Designing a minibinder against a hemerythrin-like protein

How can a small protein grip a helical surface crowded with histidines and charged side chains, with nonpolar groups scattered among them? Covering those groups releases water, but burying their polar neighbors without partners has a cost. This is the problem posed by our target, a hemerythrin-like domain-containing protein from a Flavobacteriales bacterium.

The target sequence is MTKKAPQKRATELVSLSHEHHHALVFCVRLKKASQTTPEITQNYVRYFWENHISSHFDNEEKYLLHLIPTALLKEQFLSEHNEIRVLINKLLTSAEEVMNNALLLSEKLNQHIRFEERILFPEIEKFASKKELQAVALQLNKSADCPVFFPEFWK

The 93-residue starting binder is QSDEEEEPREYEDLMSPPSDEEQDEYLILLIVRRYLETSESSSPSEFAEIIRFHFNDDKELIISIFRSLLESGEVSPSEKEVLRALLAEFESQ

Folding the sequences together gives this model.
């Protein structure tokens, strides 16, 4: 009888980890905002928020929140999403300190991805049943869109 | 809402969470696998930047993880080839 091998990332959550990779690419490129104007930086943040980050956060909140095993982890998860949403809104609505806020956004998003990949997802995988994870996988929206933005100011 | 029906083989589902080292190895291997899938659209230097950024430019940690993965039987030859290329980039810095 073939047993289900423990996986470092449950198959049902792999699509979220792929979205995290796209977000890390975004962060690395955003750190190069000094190579372009504040307006182009704001447009890049708007593009990535509208096409990738917003739906990623919405899906996690809708489909993973109830699988998070402790109140402390739920609080951190929601708090970090809110912190990033607030920072993005600040970046999109004000030209003040765009470079500093872009660097801060890159840092906060990276820290959040580390939290999810190193702590949150493993805890969900440990305590959620196979049926619960499979139900989540049916709900996750598979984006076919690779991030594409012009101008490629990071080059 | 309703009680969820769990399978009788819960023992296998209750494996210990991965250690910090195992999680770091997975994250680097994820990046390597994405590189292999997207090599046409990305450069090795960009992937190295992603790794440096995610691991807070901790060169000793990054190199140790790469060496551990290169010794692993769970990593394919093509993945090891990418790992060696990236490792050379980190060691040359």
């Amino acid at each position: 009888m073939t047993k289900k091998a423990p996986q470092k990332r449950a198959t049902e959550l792999v699509s979220l980890s792929h979205e995290h990779h796209h977000a890390l690419v975004f962060c690395v490129r955003l750190k190069k905002a000094s190579q372009t104007t504040p307006e182009i930086t704001q447009n890049y943040v708007r593009y990535f928020w509208e096409n990738h980050i917003s739906s990623h956060f919405d899906n996690e909140e809708k489909y993973l929140l109830h699988l998070i095993p402790t109140a402390l982890l739920k609080e951190q998860f929601l708090s970090e999403h809110n912190e990033i949403r607030v920072l993005i809104n600040k970046l999109l609505t004000s030209a003040e300190e765009v470079m500093n806020n872009a660097l801060l956004l890159s840092e906060k998003l990276n820290q959040h991805i580390r939290f999810e990949e190193r702590i949150l997802f493993p805890e969900i995988e440990k305590f959620a049943s196979k049926k619960e994870l499979q139900a989540v996988a049916l709900q996750l929206n598979k984006s076919a869109d690779c991030p594409v933005f012009f101008p490629e100011f990071w080059k | 809402q309703s009680d969820e029906e769990e399978e009788p083989r819960e023992y296998e589902d209750l494996m210990s969470p991965p250690s910090d080292e195992e999680q770091d190895e997975y994250l680097i291997l994820l990046i390597v696998r994405r590189y292999l899938e997207t090599s046409e659209s990305s450069s090795p230097s960009e992937f190295a930047e992603i790794i440096r950024f995610h691991f807070n430019d901790d060169k000793e940690l990054i190199i140790s993880i790469f060496r551990s993965l290169l010794e692993s039987g769970e990593v394919s030859p093509s993945e090891k080839e990418v790992l060696r290329a990236l490792l050379a980039e980190f060691e040359s810095q």

All structures and outcomes here are computer predictions, not measurements. Each mutant is made from the best design so far and compared with it.

What does H54F do to a binder histidine that lies against the target's L24 and R114 and hydrogen-bonds to N110? Predicted affinity rises sharply. The phenylalanine gives up the N110 bond, keeps its backbone bond to R114, and also reaches I113 and E117. A larger, nonpolar ring probably suits this patch of aliphatic side chains and the carbon stems of charged ones. H54F is carried forward.

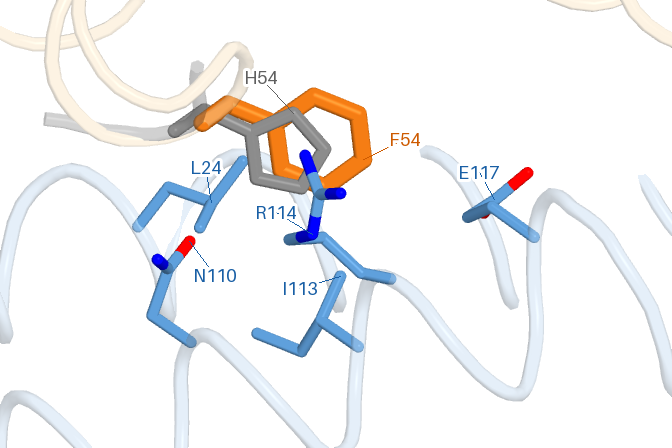
H54F beside target L24, N110, I113, R114 and E117, with the old side chain gray, the new one orange and target residues blue. These views use one predicted model apiece and draw its polar contacts as dashes; the description keeps to bonds found in a majority of the models.

How about L30E with E71V, where the binder's leucine grazes target S17 and its glutamate grazes K3? The mutant ranks about level and is set aside. Neither new residue holds a steady contact, suggesting that the old ones contributed little.

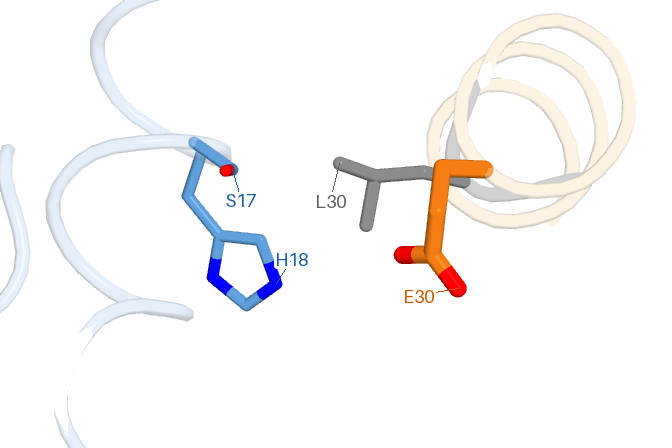
L30E near target S17 and H18.

What follows from E25M plus F53L? Binder E25 brushes target P6, while F53 rests on C27, V28, K31, S106, E107 and N110. Predicted binding hardly moves, and neither substitution is kept. L53 retains C27, V28 and N110, and M25 settles on A5 and P6. Either the leucine covers what matters, or a gain masks a loss.

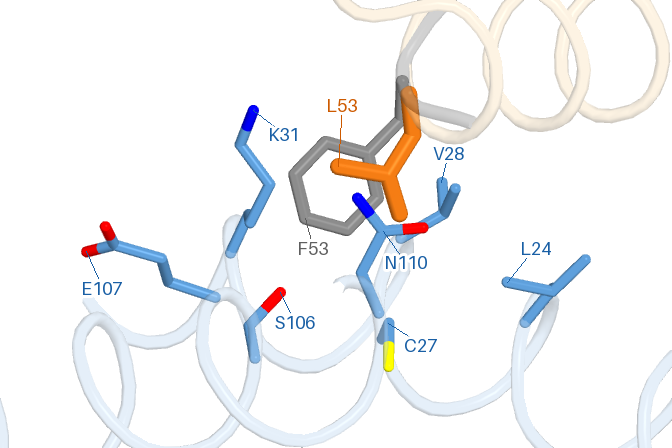
F53L among target L24, C27, V28, K31, S106, E107 and N110.

What does S42T change in a binder loop that skims target V25 and R29? The prediction stays much the same, so serine remains. Threonine only skims R29, apparently leaving its extra methyl group little to cover.

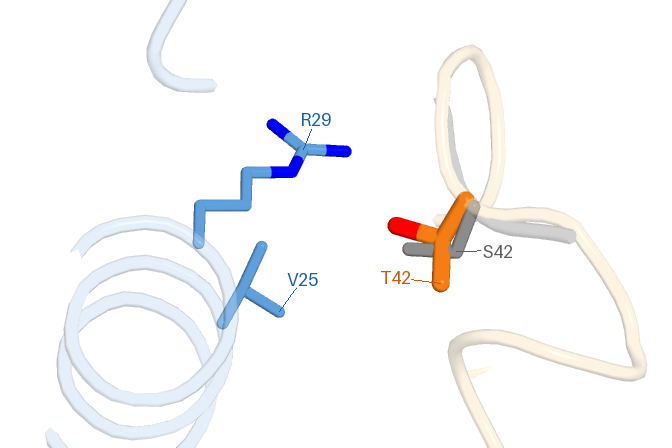
S42T near target V25 and R29.

And Y35D with E74Q, when binder Y35 has no steady partner and E74 leans on target A5? The pair ranks no differently and is dropped. The binder shifts, D35 meets target H21, and binder E40 gains H22 and V25, while Q74 lets go of A5. These trades may simply balance.

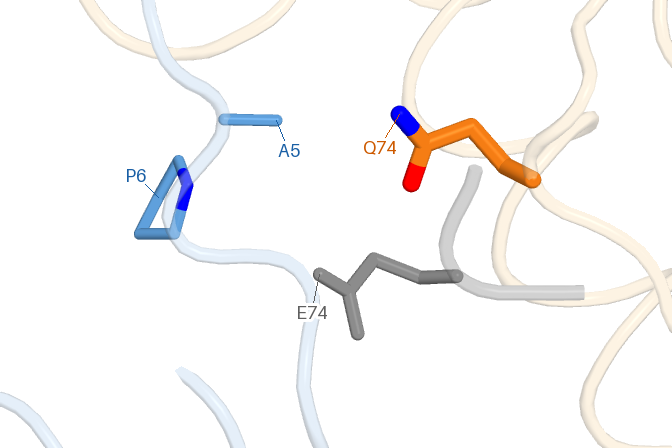
E74Q near target A5 and P6.

Binder Q23 now hydrogen-bonds to target Q7, and F54 sits in the L24 patch, so what do Q23E and F54Y do together? Predicted affinity holds steady, and the best design so far stands. Tyrosine still covers L24, I113 and R114, consistent with a similar ring doing similar work. E23 forms a salt bridge with R9 but approaches the like-charged E125, which may offset it.

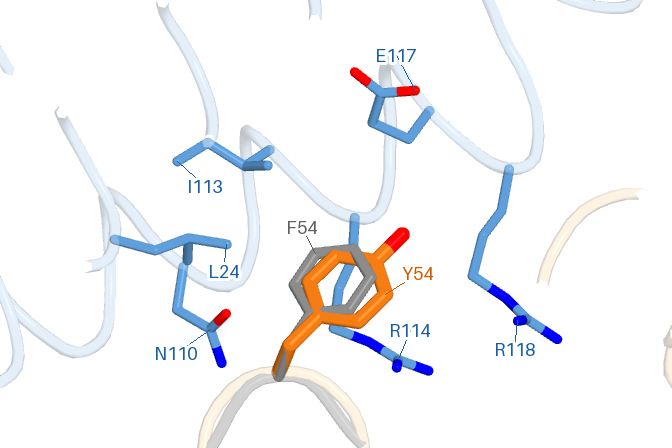
F54Y with target L24, N110, I113, R114, E117 and R118.

What happens when L30V and E74D shorten the binder side chains near target S17 and A5? This mutant comes out behind in the prediction and is discarded. Both residues keep their partners. Hydrogen bonds from binder Q23 to Q7 and R34 to H22 vanish, but they also vanished in mutants that ranked level, so the contacts do not explain the decline.

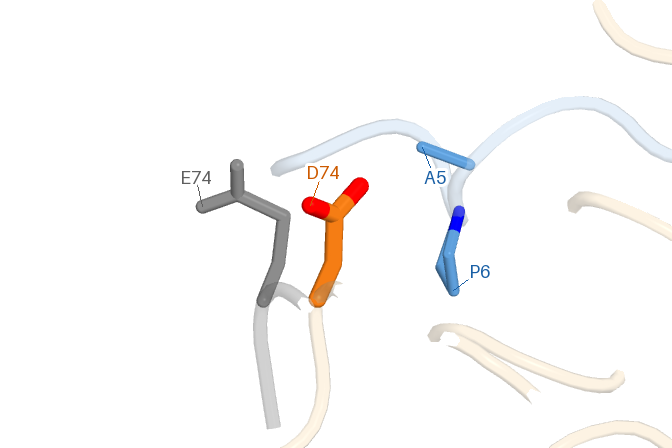
E74D near target A5 and P6.

How does F54Y, in that same patch, fare alongside D57G, at a binder loop position with no steady contact? The result is a near tie, and F54 and D57 stay. Glycine has no partner either, and tyrosine packs only against L24 and R114. Reaching I113 and E117 may therefore matter less than having the ring.

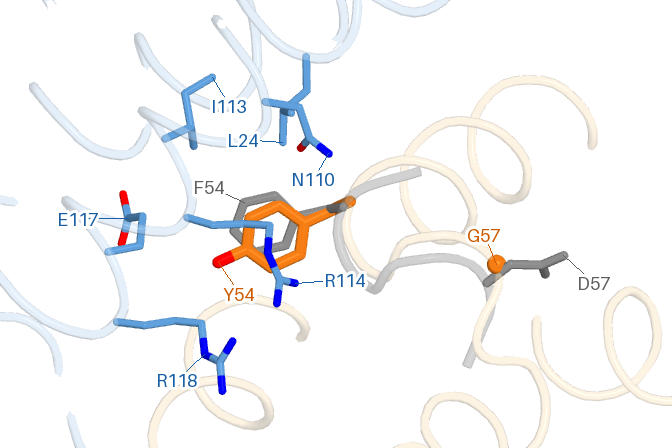
F54Y and D57G near target L24, N110, I113, R114, E117 and R118.

What comes of N56Q, lengthening a binder side chain that just reaches target R114? Predicted binding is essentially unchanged, and the substitution is left out. Glutamine packs against R114 and hydrogen-bonds to it, but such a bond may merely replace one with water.

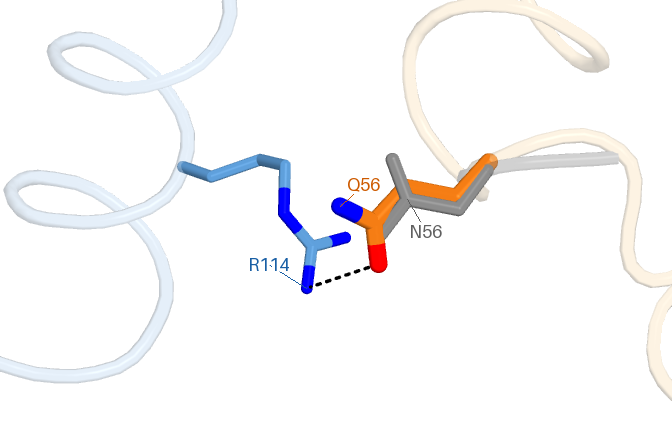
N56Q beside target R114.

What about F54L, putting a branched side chain where the binder's ring meets target L24, I113, R114 and E117? Predicted affinity falls steeply, so phenylalanine stays. Leucine touches L24 and R114, just as tyrosine did without penalty. The likely difference is shape: a broad, flat ring can cover more of the patch and lie along the arginine.

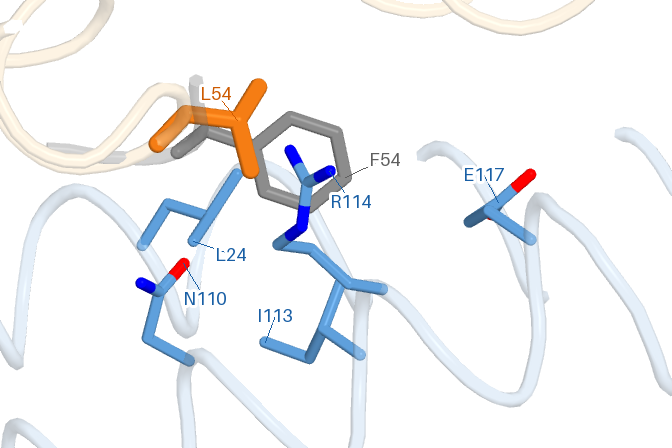
F54L among target L24, N110, I113, R114 and E117.

Binder Y26 lies along target Q7, K8 and R9, and E46 forms a salt bridge with R29, so where does Y26D with E46S land? It ranks worse and is not kept. The binder moves, D26 hydrogen-bonds to the backbone of K8 and R9, and S46 loses hold of the target. The missing ring, the missing salt bridge or both could be responsible.

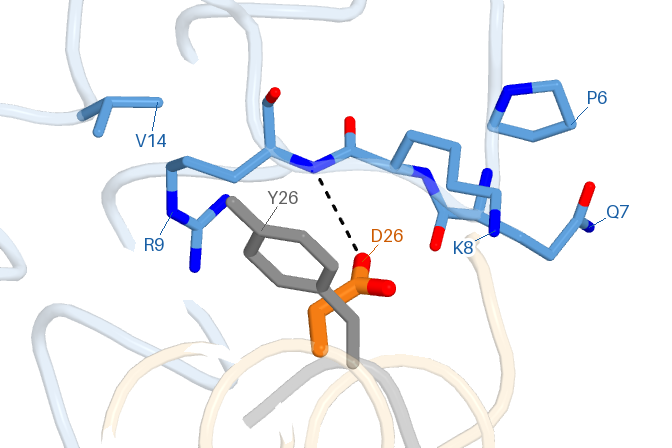
Y26D beside target P6, Q7, K8, R9 and V14.

What is the effect of L27F with R52K, given that binder L27 touches target E117 and R52 has no steady partner? The pair is predicted to strengthen binding greatly, and both are carried forward. F27 spreads across S17, H20, L24 and E117, while K52 stays clear. As the binder resettles, its I31 meets target H21, and its R34 and T38 engage D145. The ring filling spare room is a plausible cause, though neither substitution is tested alone.

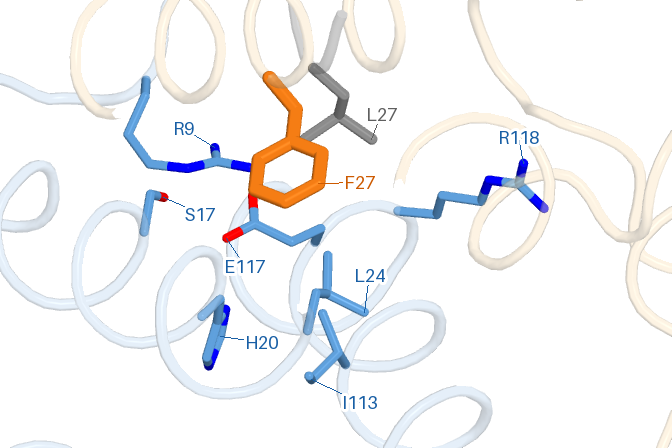
L27F among target R9, S17, H20, L24, I113, E117 and R118.

What do M15N and S39E bring, when binder M15 has no steady contact and S39 hydrogen-bonds to target D145? The ranking barely changes, and both are passed over. N15 grazes I119, E39 finds no partner, and the binder's R34 and T38 release D145 too. Those bonds seem dispensable.

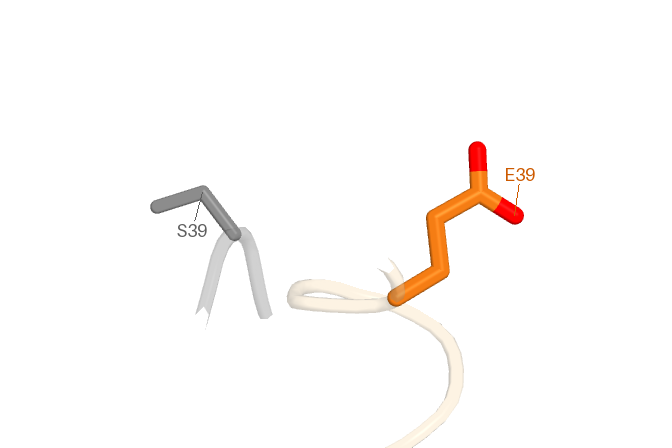
S39E, with the old binder laid onto the new pose and no target residue close enough to draw.

How does the site respond to F54D, which places a negative charge where the binder's ring covers target L24, I113 and R114? Predicted binding is far weaker, and the mutant is discarded. Aspartate forms salt bridges with R114 and R118 but leaves L24 and I113, and the binder shifts, pulling F27 off S17 and H20. Charge pairing apparently cannot replace the ring's packing.

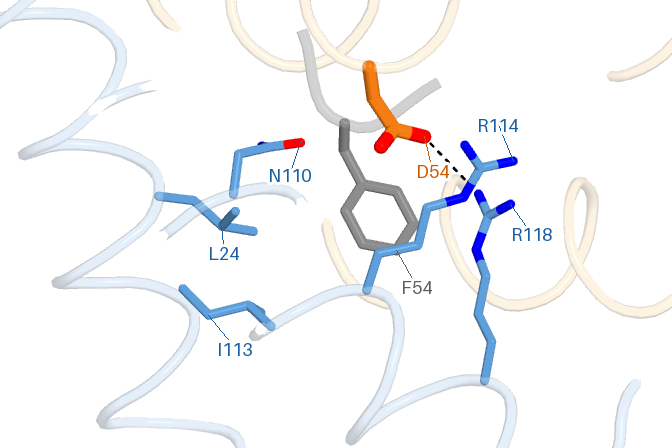
F54D among target L24, N110, I113, R114 and R118.

Suppose M15N, at that unengaged position, comes with Q23A, where the binder's glutamine now rests on target P122? Predicted affinity is about the same, so nothing is adopted. In a shifted pose, A23 brushes E117 and R118, and N15 brushes K126. The P122 contact appears optional.

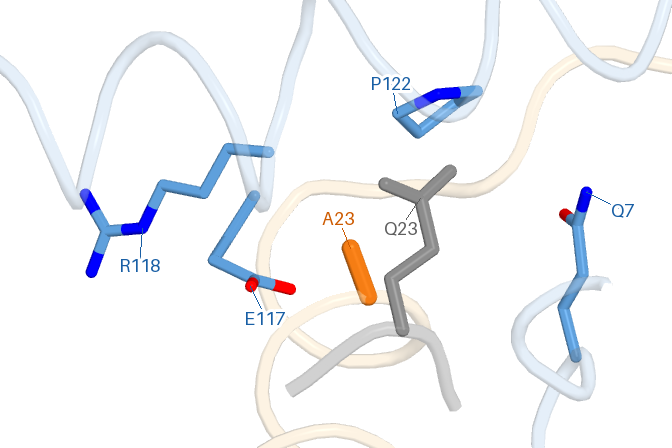
Q23A near target Q7, E117, R118 and P122.

And if Q23Y replaces that glutamine while F47G removes the binder ring resting on target H21? This combination is predicted to weaken binding and is dropped. Y23 keeps P122, but G47 makes no steady contact and the binder shifts. Glycine may leave a gap and loosen its helix, although the bulky tyrosine could share the blame.

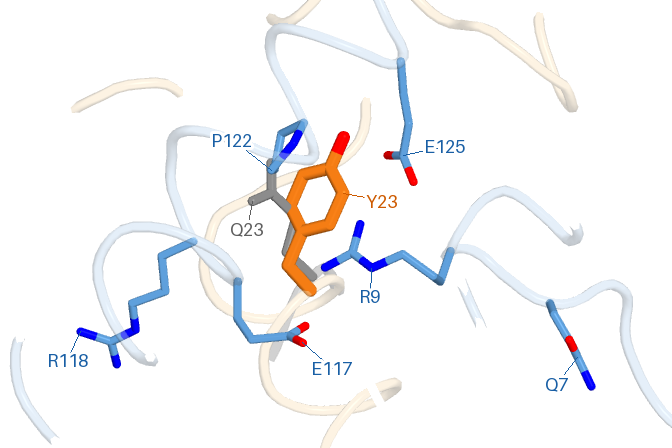
Q23Y near target Q7, R9, E117, R118, P122 and E125.

What does E7L do in a binder loop with no steady hold on the target? It ranks about even, so glutamate stays. Leucine finds no partner either. The bonds to target D145 disappear again, reinforcing the impression that they count for little.

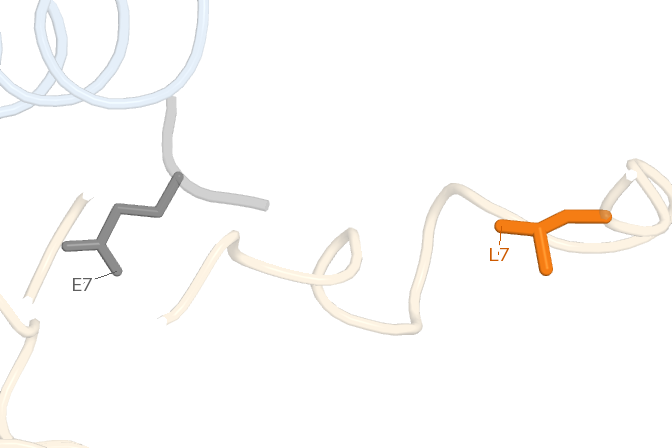
E7L, with the old binder laid onto the new pose and no target residue close enough to draw.

The best design overall carries H54F, L27F and R52K. It ranks far better than the start, and its interface is predicted with confidence.

Its sequence is QSDEEEEPREYEDLMSPPSDEEQDEYFILLIVRRYLETSESSSPSEFAEIIKFFFNDDKELIISIFRSLLESGEVSPSEKEVLRALLAEFESQ

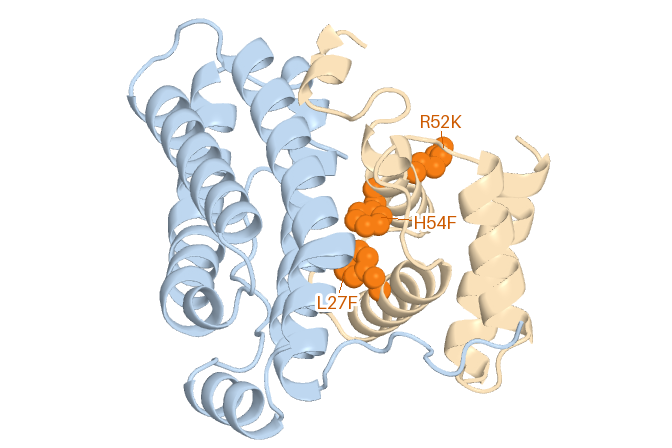
The final complex, with the target pale blue, the binder pale orange and side chains that differ from the start as orange spheres.

So what does this target want? The predictions favor broad aromatic rings around its L24. The clearest case is binder position 54, against target L24, I113 and R114, where phenylalanine does well and tyrosine appears tolerated, but histidine, leucine and aspartate rank far worse. Phenylalanine also looks favorable at binder position 27, against S17, H20, L24 and E117. Nearby, the modelled interface uses nonpolar I50 and position 53 over target V28, with leucine possibly sufficient at 53.

On the weaker evidence of paired substitutions, the predictions favor keeping the binder's Y26 along target K8 and R9, its E46 paired with R29, and its F47 on H21, and not shortening L30 and E74 together. Polar contacts to target Q7 and D145 come and go with little predicted effect. Above all, the predictions argue against trading the ring at 54 for a smaller or charged side chain, even one that offers salt bridges.